User: The target is a TIGR04076 family protein.

Target sequence: MGKINYSIEIEIFKGSGCDHHRIGEKFNYPEDIGKICPWLLDSINSMVRVLQFGGILPWKYQNTEYEKELNTDGTTTEFVRCPDPTNSGIVAKIMRRKLAEPKEVCWS

Starting minibinder: SVENLEIMFQIFVFDLEDYYFYIKNRKKNKSKSKKFFYTKSQLIQKARSAYDFFKDVVLKRLESADDDDADRLIDLLIESERYFNKFMEHILKQ

Computed backbone of the complex, before any changes:
Amino acid sequence: MGKINYSIEIEIFKGSGCDHHRIGEKFNYPEDIGKICPWLLDSINSMVRVLQFGGILPWKYQNTEYEKELNTDGTTTEFVRCPDPTNSGIVAKIMRRKLAEPKEVCWS
Amino acid sequence: SVENLEIMFQIFVFDLEDYYFYIKNRKKNKSKSKKFFYTKSQLIQKARSAYDFFKDVVLKRLESADDDDADRLIDLLIESERYFNKFMEHILKQ
Repeated sequence: MGKINYSIEIEIFKGSGCDHHRIGEKFNYPEDIGKICPWLLDSINSMVRVLQFGGILPWKYQNTEYEKELNTDGTTTEFVRCPDPTNSGIVAKIMRRKLAEPKEVCWS
Repeated sequence: SVENLEIMFQIFVFDLEDYYFYIKNRKKNKSKSKKFFYTKSQLIQKARSAYDFFKDVVLKRLESADDDDADRLIDLLIESERYFNKFMEHILKQ
């Protein structure tokens, strides 16, 4: 208990007009939190908690570019739009991977 | 239930990890709106509030716990205090 079982990666998937991020940028969650737009972080936090507990959201988005990957090894994806309603708003791809071994937090 | 409190402990750990990296990497954020950033002091307050809330809930549940549940609740108190104290030690070095 108190260990980390999953790694979380955030990729900037869409949104070419964003002043803060560019398409294709990738971040490790939570290690890169200071490098990620706080507005985007607000939109993804609850989904990240579901994923960190090993949960799977029910929406598959079949036959779209957002179609969920769900592998037997526990790897899965989700997509979230940032709260910016303009064309500068981004879509983030969240990739969860199961760690080979649970890890401790870095200050424990 | 005690199982629910064990889940709440894990959420507390995830929250501390977020706050730690938020504090550590604070000045690297280049958002257009700096109003979304918390100060170091605000993040420490969020961590303390989360710890105080969790501790109070566990202590209240402990008042009515049987022997088996009490052992698990005491472990949660010990672990949450250890995690919080270690978090504060590392943050104060930054």

All structures and binding effects here are computed rather than measured. What do Glu6Phe and Ile7Met do in the first trial?

Model: Predicted affinity falls sharply. In the binder's first helix, Glu6 grazes target Met1 and Ile7 rests against target Phe53. The variant has no reliable binding position, so its contacts cannot explain the loss. The starting design remains the template for further mutations.

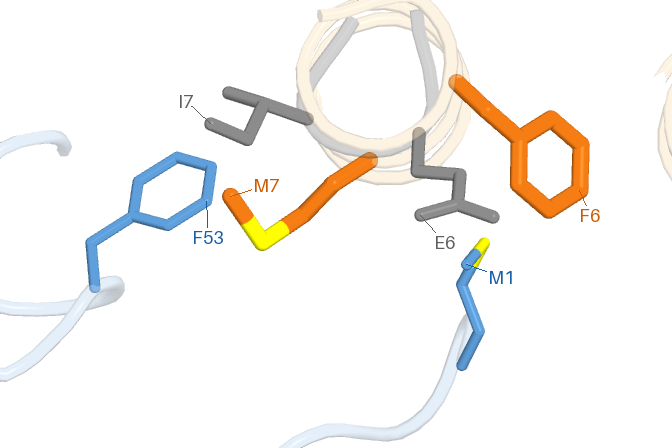
Glu6Phe and Ile7Met overlaid on the earlier pose near target Met1 and Phe53, with old side chains gray, new ones orange and target residues blue. Throughout, dashed lines are the polar contacts of just the one model drawn; some don't hold up in repeat predictions, and the text doesn't count them.

User: What about Phe21Tyr, Asn25Ser and Arg26Ala, further along that helix?

Model: This variant scores above the template and replaces it. Tyr21 keeps the old ring's contacts with target Pro30, Glu31 and Cys106. Ser25 hydrogen-bonds to the target backbone at Gly34 instead of Glu31, and Ala26 touches Gly34, where arginine had no steady partner. Smaller side chains may let the helix nestle against this stretch.

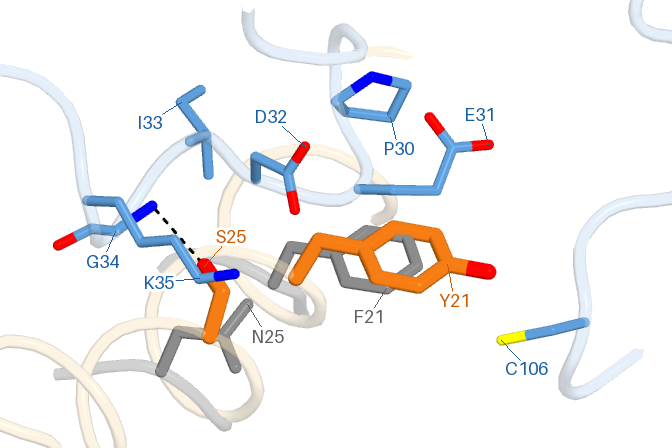
Phe21Tyr and Asn25Ser beside target Pro30 to Lys35 and Cys106.

User: And Tyr21Phe with Ser33Lys?

Model: Predicted affinity is essentially unchanged, so the template stays. Either ring touches the same target residues, suggesting the hydroxyl matters little here. Lys33, in the binder's loop, newly reaches target Asp19 and His20 without an evident net benefit.

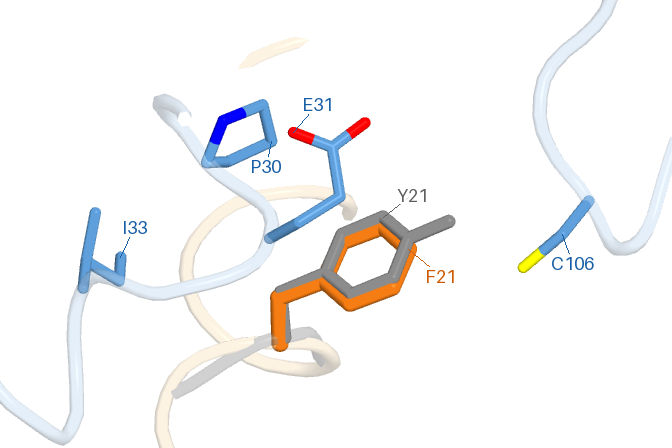
Tyr21Phe near target Pro30, Glu31, Ile33 and Cys106.

User: How do Phe9Tyr, Asp18Glu and Phe37Trp fare?

Model: They score about level with the template, which is retained. In the first helix, Glu18 preserves aspartate's hydrogen bond to target Tyr29 and salt bridge to target Arg49, so a longer acid seems tolerated. Trp37 in the loop extends its contact from target Pro38 to Ile36 and Cys37, while Tyr9 loosens against target Met1.

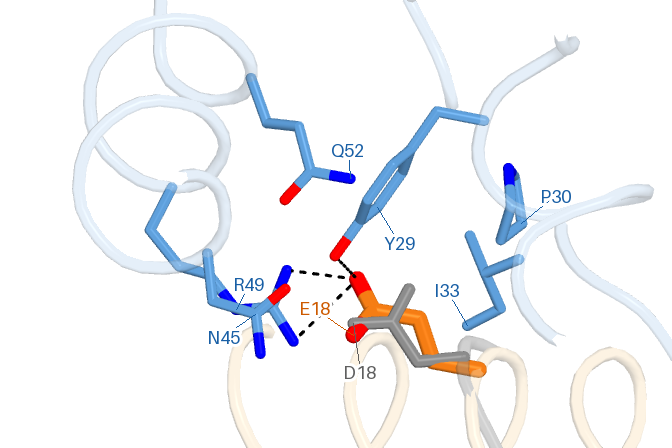
Asp18Glu with target Tyr29, Pro30, Ile33 and Arg49.

User: What happens with Gln10Asn, Asp18Ala and Phe36Met?

Model: The set is computed to be strongly unfavorable and is dropped. The shorter Asn10 loses glutamine's hydrogen bonds to the backbone of target Gly2 and Lys3. Ala18 has no carboxylate for target Tyr29 and Arg49, a plausible major cost. Loop position 36 makes little contact with either side chain.

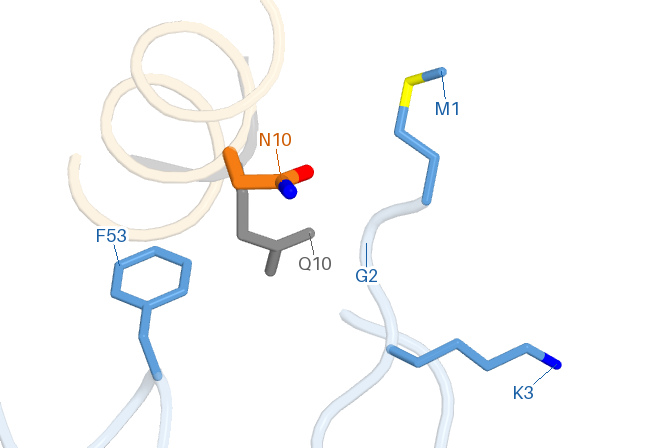
Gln10Asn near target Met1, Gly2, Lys3 and Phe53.

User: What about Ile7Val and His90Trp?

Model: They score below the template and are not kept. Val7 still meets target Phe53, though with a smaller side chain. In the third helix, His90 lies against target Trp107, whereas Trp90 finds no stable partner, perhaps because the larger ring fits poorly.

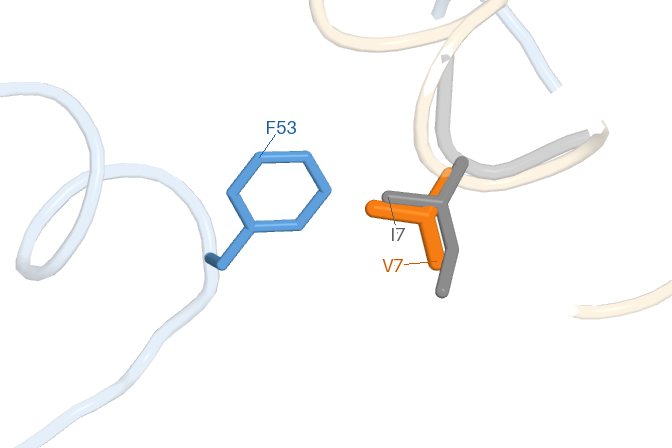
Ile7Val beside target Phe53.

User: How about Asp18Tyr, Ser25Ala and Phe87Met?

Model: Predicted affinity decreases steeply, and the template stands. The variant cannot be placed reliably on the target. The mutations remove the acid facing target Arg49, the hydroxyl near target Gly34 and a third-helix ring against target Trp107, any of which could matter.

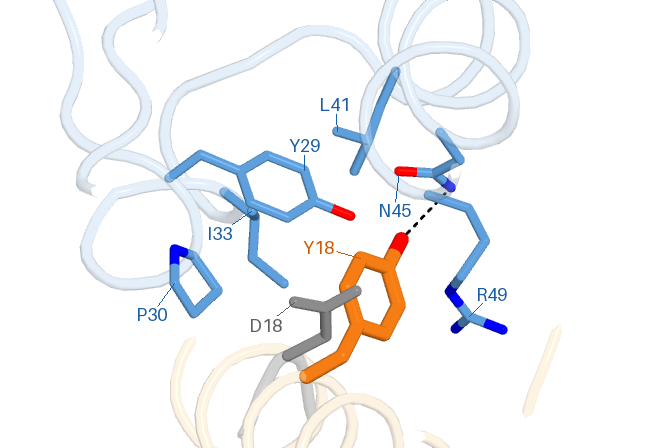
Asp18Tyr among target Tyr29, Ile33, Asn45 and Arg49.

User: What do Glu17Gln and Lys34Phe do?

Model: Predicted affinity rises, making this the new template. Loop residue Lys34 had no steady contact, but Phe34 lies against target His20 and Lys35 through Pro38, plausibly burying more nonpolar surface. In the first helix, neutral Gln17 keeps target Pro30 and Val105 but leaves Ile4 and Trp107. Binder Tyr20 and Tyr21 also gain hydrogen bonds to the backbone of the target's tail. Neither mutation can take sole credit.

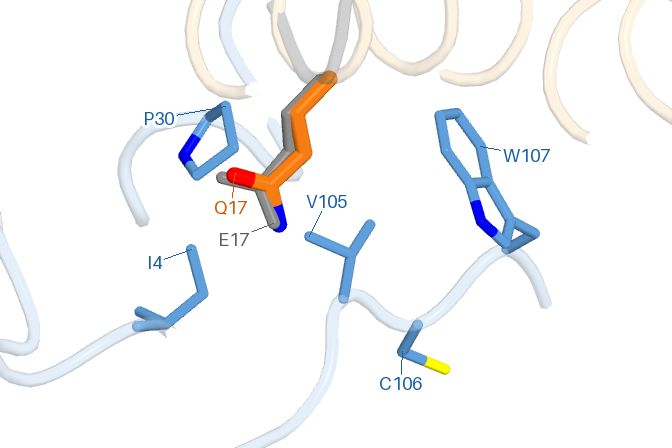
Glu17Gln near target Ile4, Pro30, Val105 and Trp107.

User: And Phe14Asp with Asp18Pro?

Model: These are expected to hurt badly and are set aside. No dependable complex emerges. Aspartate puts a charge where binder Phe14 lay among target Ile4, Arg49, Gln52 and Phe53. Proline removes the acid at 18 and, lacking a backbone NH, may disrupt the helix.

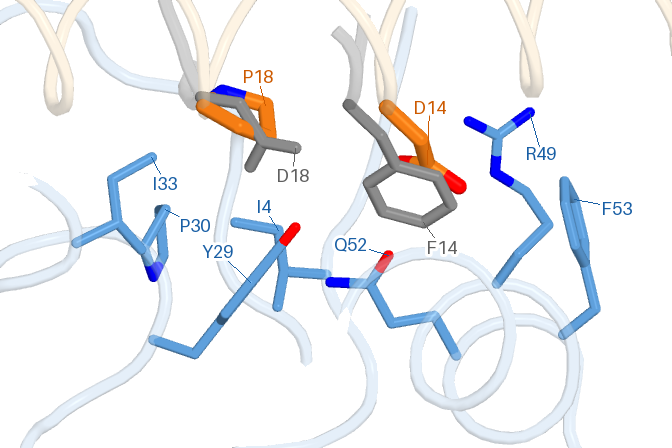
Phe14Asp and Asp18Pro near target Tyr29, Arg49, Gln52 and Phe53.

User: What comes of Asp18Ala, Tyr20Arg and Phe37Gly?

Model: Predicted affinity falls, so the template is unchanged. Ala18 again forfeits the bonds to target Tyr29 and Arg49, and Gly37 only brushes target Pro38, which the ring had covered. Arg20 preserves tyrosine's contacts and backbone hydrogen bonds with target Trp107 and Ser108, so the other mutations look the likelier causes.

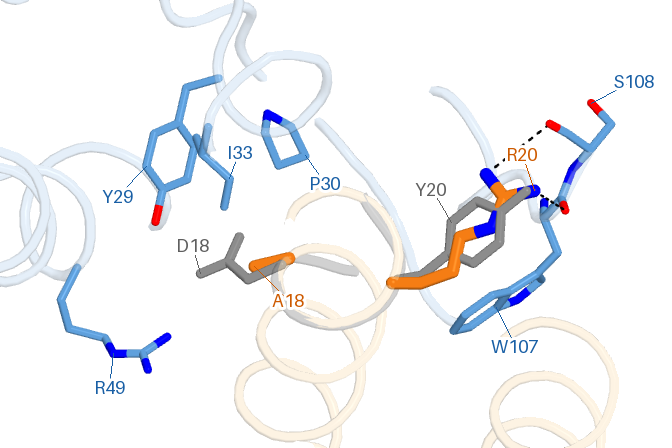
Asp18Ala and Tyr20Arg with target Tyr29, Arg49, Trp107 and Ser108.

User: How do Ser25Val and Lys86Arg compare?

Model: They score far below the template and are discarded. Val25 touches target Gly34 but loses serine's hydrogen bond there, along with its contacts to Asp32 and Lys35. A branched, nonpolar group may suit this backbone poorly. In the third helix, Arg86 meets target Ser108 instead of Trp107, while binder Tyr20 and Tyr21 lose hydrogen bonds to that tail.

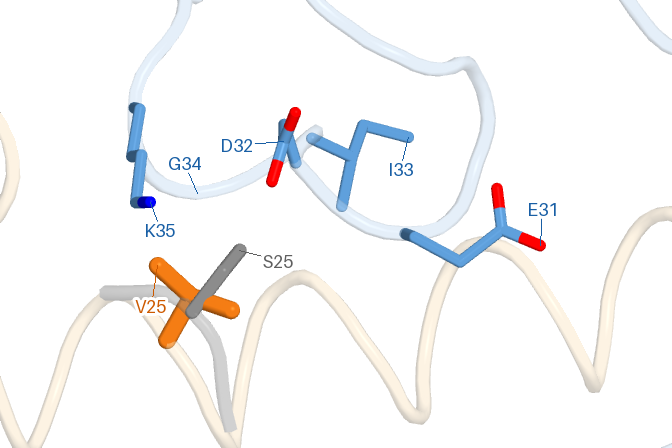
Ser25Val beside target Glu31 to Lys35.

User: What about Phe14His and Tyr21Leu?

Model: The pair is computed to be highly unfavorable, and the template holds. The smaller, more polar His14 keeps target Gln52 and Phe53 but loses Ile4 and Arg49. Leu21 still touches target Pro30 and Glu31 but cannot make tyrosine's hydrogen bond to the Cys106 backbone. Both sites may prefer a broad six-membered ring.

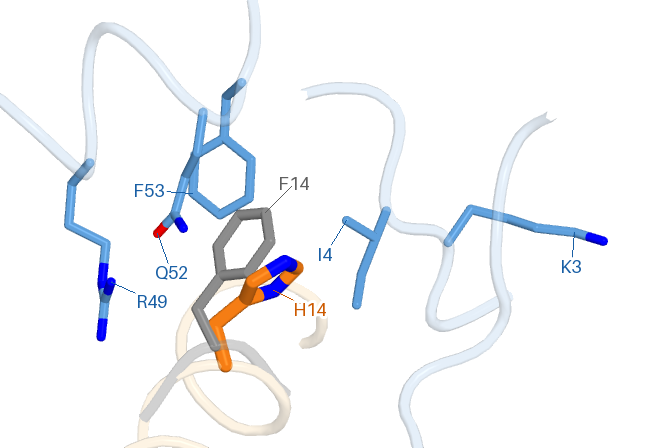
Phe14His among target Ile4, Arg49, Gln52 and Phe53.

User: And Asp18Pro with Tyr21Glu?

Model: Predicted affinity drops heavily, so neither is adopted. The binding position is too uncertain to read contacts from. Proline again threatens the helix and removes the partner of target Arg49, while Glu21 replaces a ring with a negative charge that target Glu31 could repel.

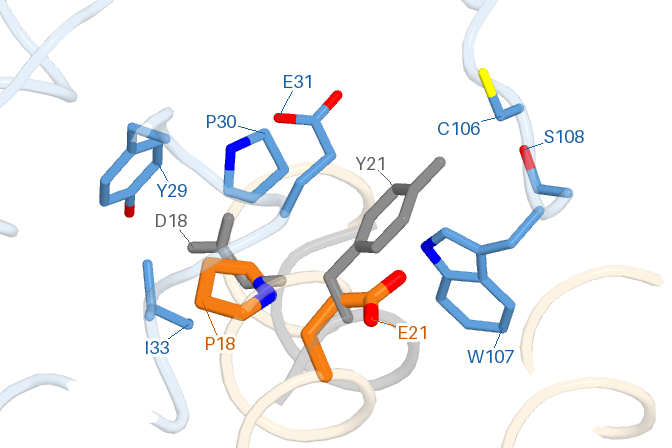
Asp18Pro and Tyr21Glu near target Tyr29, Pro30, Glu31 and Cys106.

User: What do Phe36Tyr, Phe37Lys and Glu89Lys do?

Model: Together they are expected to help, and they enter the template. In the loop, Lys37 trades the ring's contact with target Pro38 for a salt bridge to target Asp42, a possible source of the gain. Tyr36 only skims the target, and third-helix position 89 has no steady contact before or after. Binder Gln17 and Tyr21 also gain hydrogen bonds to the target's tail.

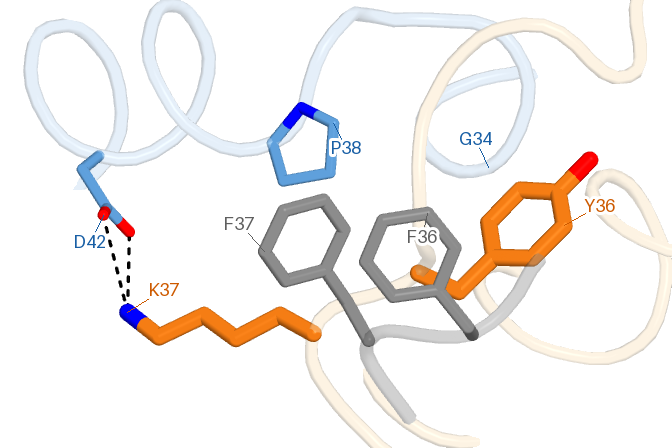
Phe36Tyr and Phe37Lys near target Gly34, Pro38 and Asp42.

User: How about Gln10Met and Lys28Glu?

Model: Predicted affinity increases, and both carry forward. Met10 gives up glutamine's backbone hydrogen bonds but stays against target Gly2 and Phe53, where a nonpolar chain may sit well. Those bonds therefore seem dispensable. At the helix's far end, Lys28 had no steady partner, whereas Glu28 forms a salt bridge with target Lys35, turning possible repulsion into attraction.

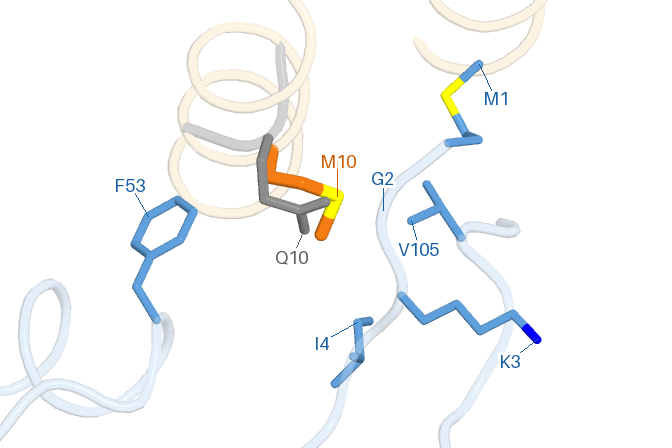
Gln10Met near target Gly2, Lys3 and Phe53.

User: What happens with Asp15Glu, Tyr20Lys and Tyr21Leu?

Model: This variant scores far below the template and is left behind. All three first-helix positions lose contact. Glu15 keeps the charge but not aspartate's salt bridge to target Arg49, suggesting that length matters here. Lys20 hardly reaches target Trp107, where tyrosine rested, and Leu21 retains target Pro30 but not Glu31.

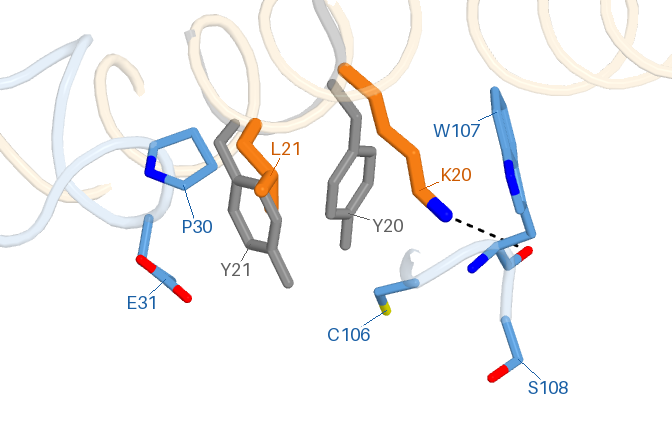
Tyr20Lys and Tyr21Leu near target Pro30, Glu31 and Trp107.

User: And Ser25Thr with Leu76Ile?

Model: They are computed to be unfavorable and are not taken up. Thr25 retains serine's contacts, including the hydrogen bond to target Gly34, and third-helix Ile76 touches target Met1 as leucine does. The contacts offer no clear explanation, although both new residues branch near the backbone, which helices tend to disfavor.

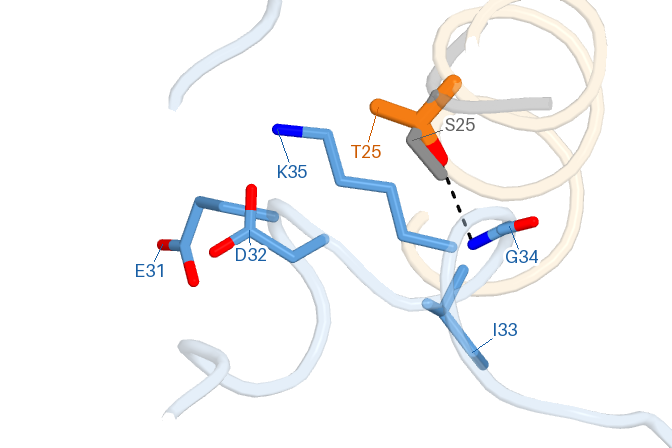
Ser25Thr beside target Asp32, Gly34 and Lys35.

User: Which design comes out best, and what does this target want?

Model: The best is the template formed with Gln10Met and Lys28Glu. It also carries Glu17Gln, Phe21Tyr, Asn25Ser, Arg26Ala, Lys34Phe, Phe36Tyr, Phe37Lys and Glu89Lys. Its predicted affinity is far above the starting design's, and its interface is modelled with confidence.

Final sequence: SVENLEIMFMIFVFDLQDYYYYIKSAKENKSKSFKYKYTKSQLIQKARSAYDFFKDVVLKRLESADDDDADRLIDLLIESERYFNKFMKHILKQ

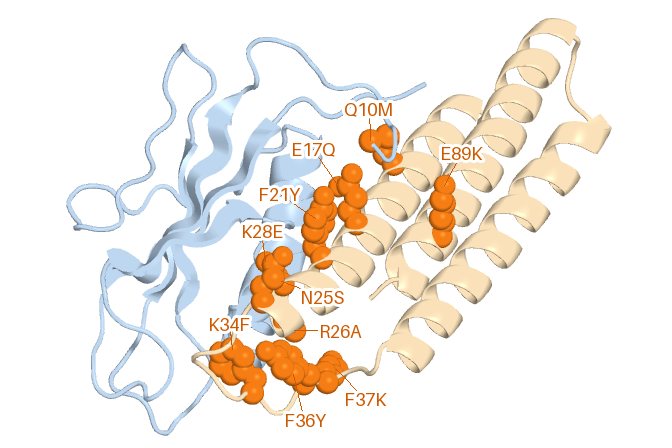
The final complex, with the target pale blue, the binder pale orange and side chains that differ from the start as orange spheres.

The predictions favor a first helix that surrounds target Phe53 with nonpolar side chains at binder positions 7, 10, 11 and 14. They favor acids facing target Arg49: aspartate at 15, and aspartate or glutamate at 18, which also bonds to target Tyr29. Further along, they favor phenylalanine or tyrosine at 21 against target Pro30, small Ser25 and Ala26 by target Gly34, and Glu28 opposite target Lys35.

In the loop, Phe34 covers the target patch from Lys35 to Pro38, while Lys37's salt bridge is less certain, since it does not persist in the final model. Binder Tyr20, Tyr83, Lys86, Phe87 and His90 gather around target Trp107.

Because mutations come in groups, individual preferences remain inferences. The predictions argue against losing the acid at 18, putting proline in that helix, making 14 polar, giving up the ring at 21, or placing a branched side chain at 25.